The target is an anti-anti-sigma factor from Vibrionaceae, or possibly one domain of it.

Target sequence: MDCLLGESLEISTVMDAKIQYAEWLKQSSLLRVNASQVSKVDTAGVQLLASLFVSAKQLNVAIELSESSAVLTEAFVTLGLTSVFNDETDG

Starting nanobody: EVQLQASGGGLVQAGGSLRLSCAASRSLDSFLYMGWYRQAPGKQRELVASIGYGLPTNYPDSVKGRFAISRDNAENTVYLQMNSLKPEDTAVYYCNTWDFTFEDFWGQGTQVTVSS

All structures and outcomes here are computed predictions, and none has been checked by experiment.

## Trial 1: W98Y

Trp98, in the nanobody's CDR3, rests against the target's Lys18 and Leu48 (numbering is sequential along each chain). With tyrosine there, predicted binding is unchanged. Tyr98 keeps both partners and adds target Ser51, so either aromatic ring seems to serve. Tryptophan stays.

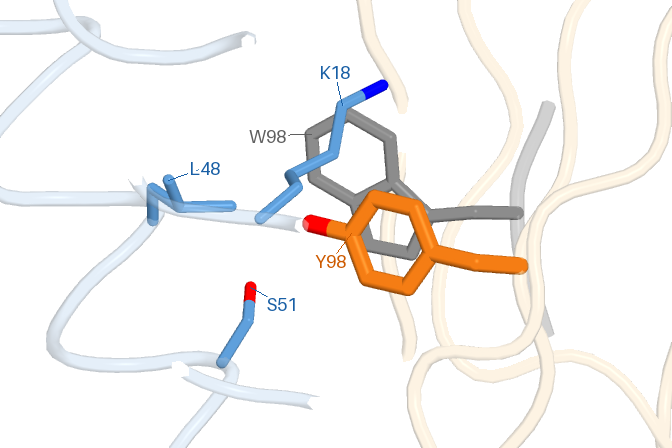
W98Y beside Lys18, Leu48 and Ser51, with the old side chain gray, the new one orange and target residues blue. Here and below, any dashes link polar atoms that lie close in one sampled model; the text goes by what most predictions agree on, which may be fewer bonds.

## Trial 2: S50I

This mutation puts isoleucine in place of CDR2's Ser50, which grazes target Gln47. It makes no real difference to predicted binding. Ile50 packs against Gln47 and binder Leu55 reaches target Leu81, but the extra contact apparently counts for little, and serine is retained.

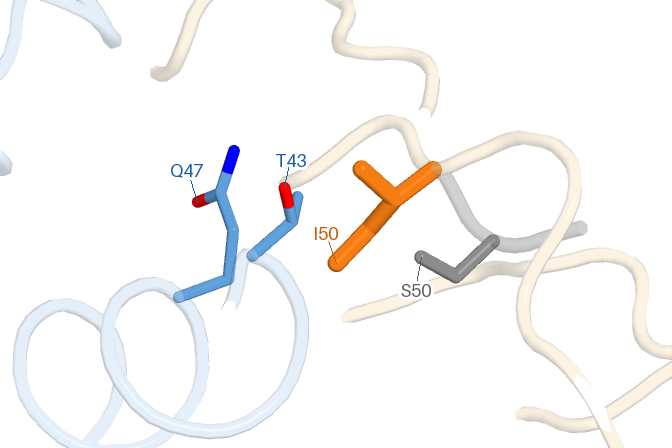
S50I with target Thr43 and Gln47.

## Trial 3: S50T

The same serine, at the fringe of target Gln47, now becomes threonine. Predicted binding holds level. Thr50 touches Gln47 just as lightly, suggesting a tolerant position with little to offer, and the mutation is dropped.

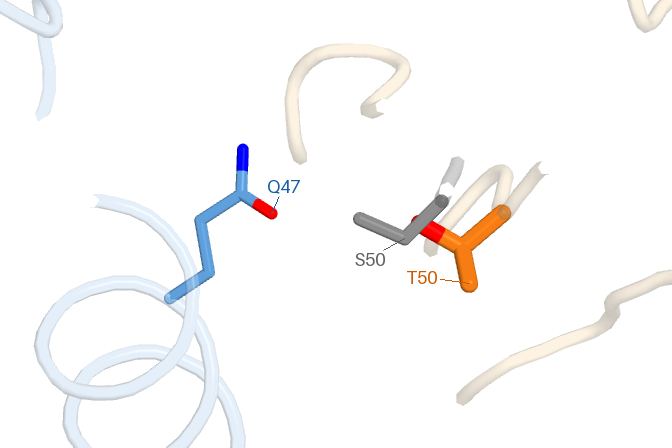
S50T next to target Gln47.

## Trial 4: T57N

Thr57 in CDR2 also brushes target Gln47. Swapping it for asparagine leaves predicted binding unchanged, so the starting nanobody remains the best design so far. The placement of Asn57 is too uncertain to support a structural explanation.

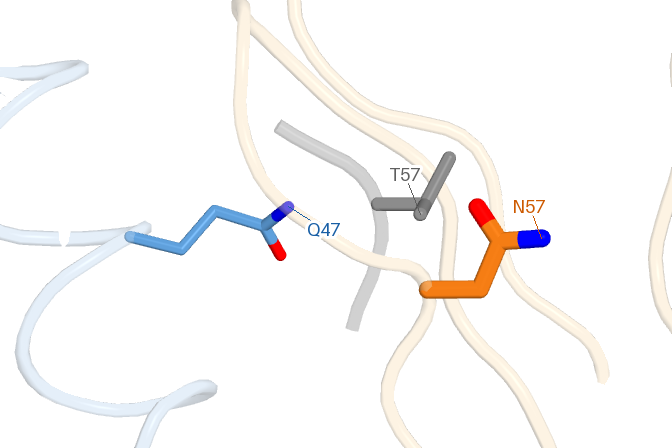
T57N near target Gln47.

## Trial 5: T101G

Glycine replaces CDR3's Thr101, which has only a glancing contact with target Ala22. Predicted binding stays about the same. Gly101 skims the target's Ala22, Ser55 and Leu59, while binder Leu55 and Phe100 pick up target Ser51 and Leu59, respectively. The threonine side chain looks dispensable here, but with nothing gained it stays.

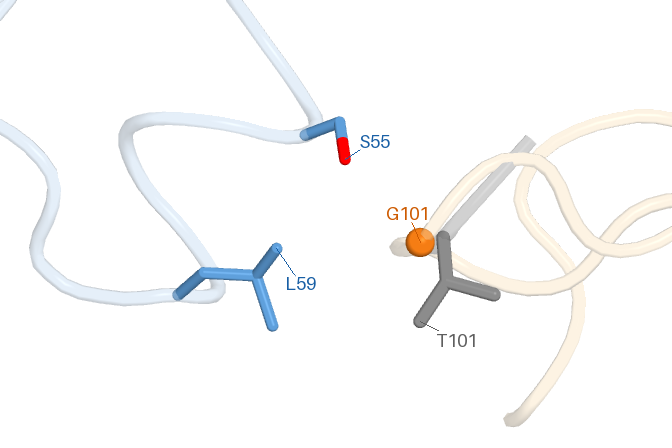
T101G with target Ser55 and Leu59.

## Trial 6: G52F

Gly52 in CDR2 makes no consistent contact with the target. Phenylalanine in its place improves predicted binding, and G52F is carried forward.

The ring lies against the target's Gln47, Leu48 and Ser51. Binder Leu55 also gains Gln47, while binder Phe102 gives up Leu48. The likely benefit is that a broad hydrophobic side chain covers a stretch of helix that glycine could not reach.

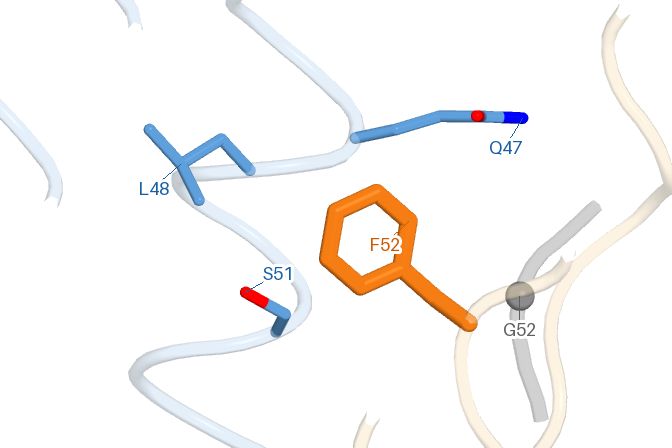
G52F with target Gln47, Leu48 and Ser51.

## Trial 7: L55G

Leu55 in CDR2, now touching the target's Gln47, Ala50 and Leu81, is cut back to glycine. Predicted binding is unchanged. Gly55 has no lasting contact, but its neighbor Pro56 settles against target Gln47 and may make up for the loss. Leucine is kept.

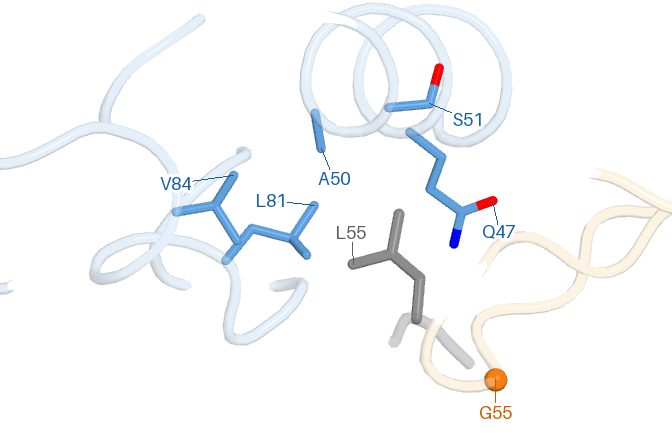
L55G among target Gln47, Ala50, Ser51, Leu81 and Val84.

## Trial 8: L32K

In CDR1, Leu32 leans on the target's Ser51 and Val54. Changing it to lysine reduces predicted binding, and the mutation is set aside.

Lys32 still touches target Ser51 and forms hydrogen bonds to its backbone and to target Ser55, but loses Val54. Binder Tyr37 also meets target Met15. The new bonds probably do not repay the cost of drawing a long, charged side chain out of water.

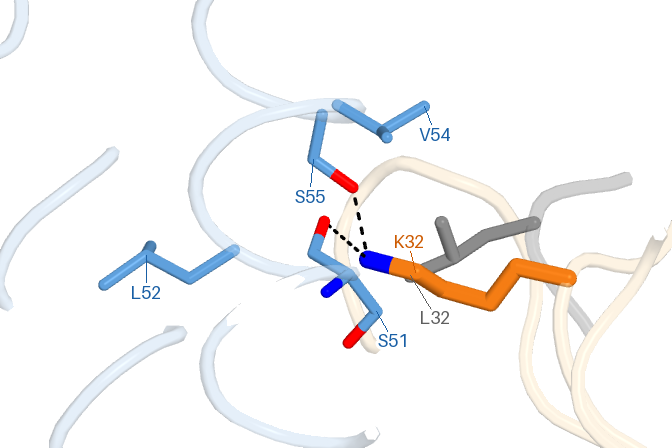
L32K with target Ser51, Leu52, Val54 and Ser55.

## Trial 9: N58W

Tryptophan replaces Asn58, a CDR2 residue that sits against target Thr43. Predicted binding is improved, so N58W joins G52F in the best design so far. Trp58 has the same partner, and the contacts alone do not explain the gain. The larger ring may simply bury more surface there.

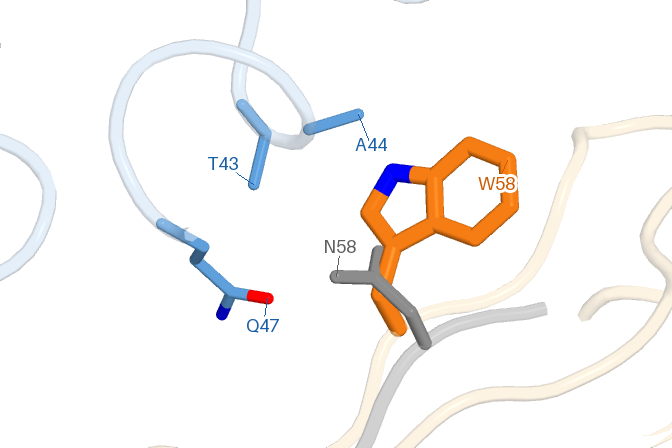
N58W beside target Thr43, Ala44 and Gln47.

## Trial 10: F52L

The binder's Phe52, spanning target Gln47, Leu48 and Ser51, becomes leucine. Predicted binding is sharply reduced, and phenylalanine stays.

Leu52 holds only Ser51, and the nanobody shifts on the target. Binder Ser50 gains a hydrogen bond to target Gln47, binder Leu55 trades target Ala50 for Val84, and binder Trp58 reaches target Leu79. Meanwhile, the backbone hydrogen bonds from binder Pro56 to target Gln47 and from binder Phe102 to target Lys18 disappear. Hydrophobicity alone seems insufficient: the ring's reach and flat shape probably help seat both loops.

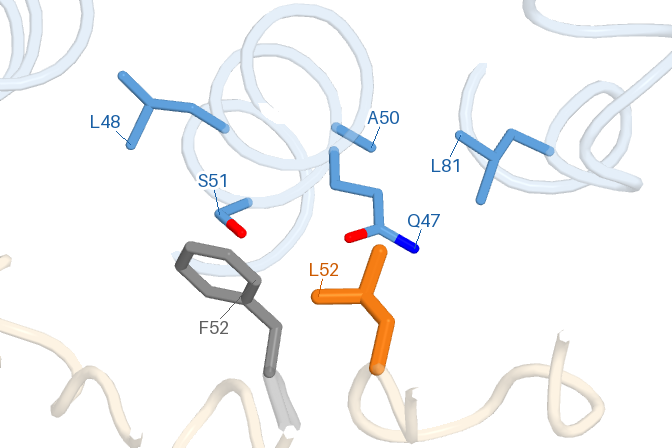
F52L among target Gln47, Leu48, Ala50, Ser51 and Leu81.

## Trial 11: D104E

Asp104 in CDR3 forms a salt bridge with target Lys18. Lengthening it to glutamate has no appreciable effect on predicted binding. Glu104 preserves the bridge and also packs against the lysine, which suggests that charge matters more than length. Aspartate is retained.

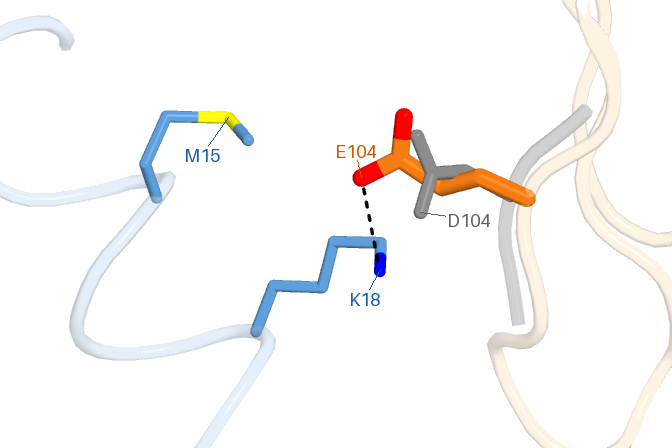
D104E with target Met15 and Lys18.

## Trial 12: L32A

CDR1's Leu32, still against target Ser51 and Val54, is shortened to alanine. This improves predicted binding, and L32A is carried forward with G52F and N58W.

Ala32 only grazes the target's Ser51 and Ser55, but CDR3 adjusts. Its Phe102 gains target Leu48 and Ser51 while leaving Leu52, and its Phe100 loses a backbone hydrogen bond to target Ser55. Taken with the lysine result, this suggests that a small, uncharged residue leaves room for nearby rings to settle.

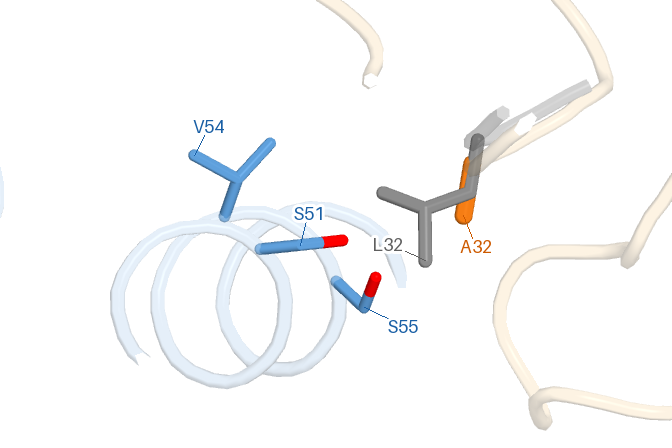
L32A beside target Ser51, Val54 and Ser55.

## Trial 13: L55G

Glycine again replaces the binder's Leu55, which at this stage contacts target Gln47 and Ala50. The result is a large reduction in predicted binding, so leucine remains.

Gly55 again finds no stable partner, and binder Phe100 moves from target Leu59 to Val54. This time binder Pro56 gains no compensating contact, which may account for the difference. A mutation tolerated before N58W and L32A is costly after them, though we cannot tell which of the two matters.

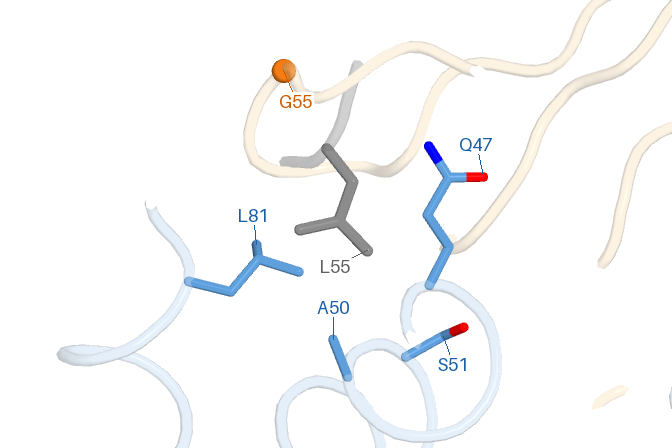
L55G with target Gln47, Ala50, Ser51 and Leu81.

## Trial 14: D104Y

Tyrosine takes the place of binder Asp104, the salt-bridge partner of target Lys18. Predicted binding is greatly reduced, and the mutation is discarded. Tyr104 cannot be placed reliably, so its contacts are unknown. Loss of the negative charge is a plausible cause, given that glutamate is tolerated.

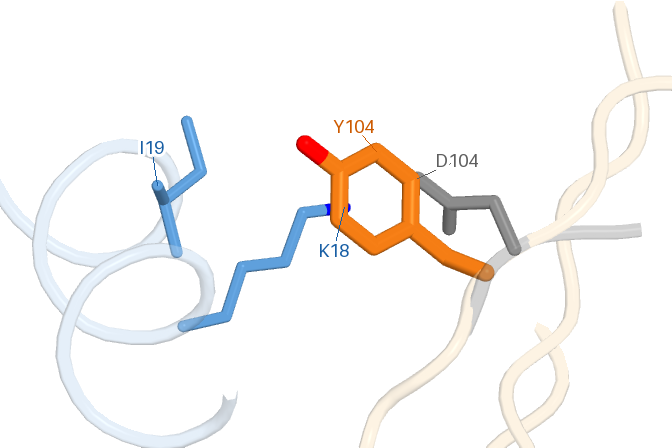
D104Y near target Lys18 and Ile19.

## Trial 15: W98D

The binder's Trp98, lying against target Lys18 and Leu48, becomes aspartate. A steep reduction in predicted binding follows, and tryptophan is kept.

Asp98 forms a salt bridge with Lys18, but the ring's packing is gone. Binder Phe102 adds target Leu52 and Ser55, while binder Leu55 loses target Ala50. Since tyrosine was tolerated earlier, this spot probably needs an aromatic surface over the target's leucine and lysine, which another charge pair cannot replace.

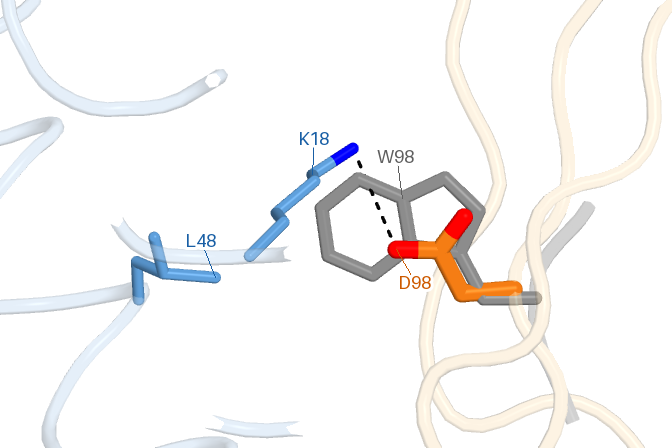
W98D with target Lys18 and Leu48.

## Trial 16: P56I

Pro56 in CDR2 makes a backbone hydrogen bond to target Gln47. With isoleucine substituted, predicted binding is strongly reduced, so proline stays.

Ile56 packs against the target's Gln47 and Leu81, but the hydrogen bond is lost. Binder Leu55 comes away from target Gln47 and Ala50, and binder Trp58 from target Ile11. Proline's restricted backbone likely holds the loop in a shape that presents these neighbors to the target.

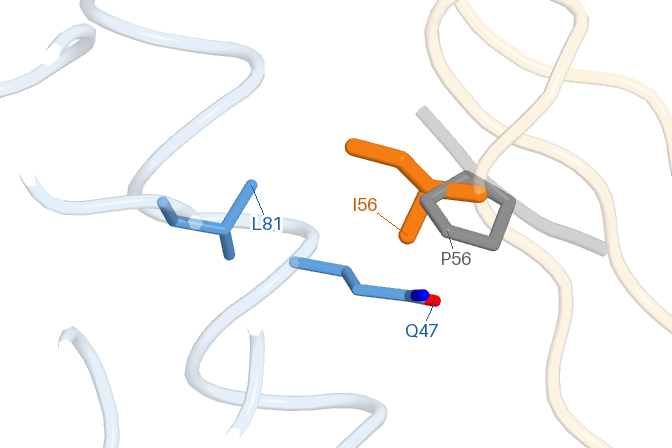
P56I beside target Gln47 and Leu81.

## The final design

The best design overall carries L32A, G52F and N58W. Its predicted binding is greatly improved over the start, and its interface is modelled with moderate confidence.

Final sequence: EVQLQASGGGLVQAGGSLRLSCAASRSLDSFAYMGWYRQAPGKQRELVASIFYGLPTWYPDSVKGRFAISRDNAENTVYLQMNSLKPEDTAVYYCNTWDFTFEDFWGQGTQVTVSS

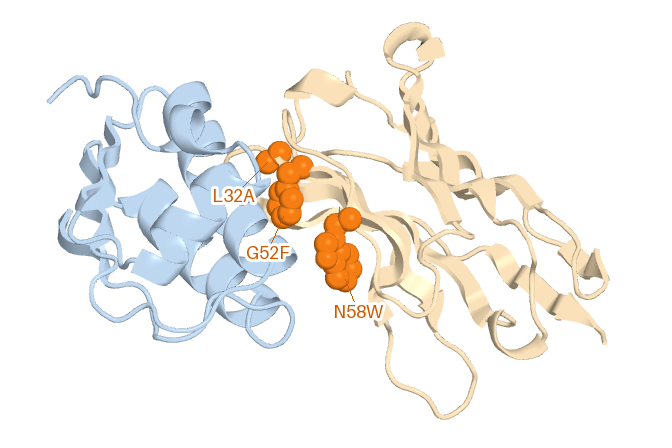
The final complex, with the target pale blue, the binder pale orange and the side chains changed by L32A, G52F and N58W as orange spheres.

## What this target wants

The predictions favor aromatic side chains laid across the target's helices. In CDR2, that means Phe52 over target Gln47, Leu48 and Ser51, and Trp58 against target Ile11, Thr43 and Ala44. Between them, binder Leu55 supplies hydrophobic packing on target Gln47 and Ala50, and binder Pro56 offers its backbone to that glutamine.

In CDR3, they favor an aromatic residue at position 98 and an acidic one at 104, both engaging target Lys18. Binder Phe100 and Phe102 also pack broadly, although neither was mutated. CDR1 does best with a small residue at 32, while the substitutions tried at binder positions 50, 57 and 101 make little difference.

On the binder, the predictions argue against lysine at 32, leucine at 52, isoleucine at 56, aspartate at 98 and tyrosine at 104, and against glycine at 55 once Trp58 and Ala32 are present. A new hydrogen bond or salt bridge appears to be a poor trade here when it costs hydrophobic packing.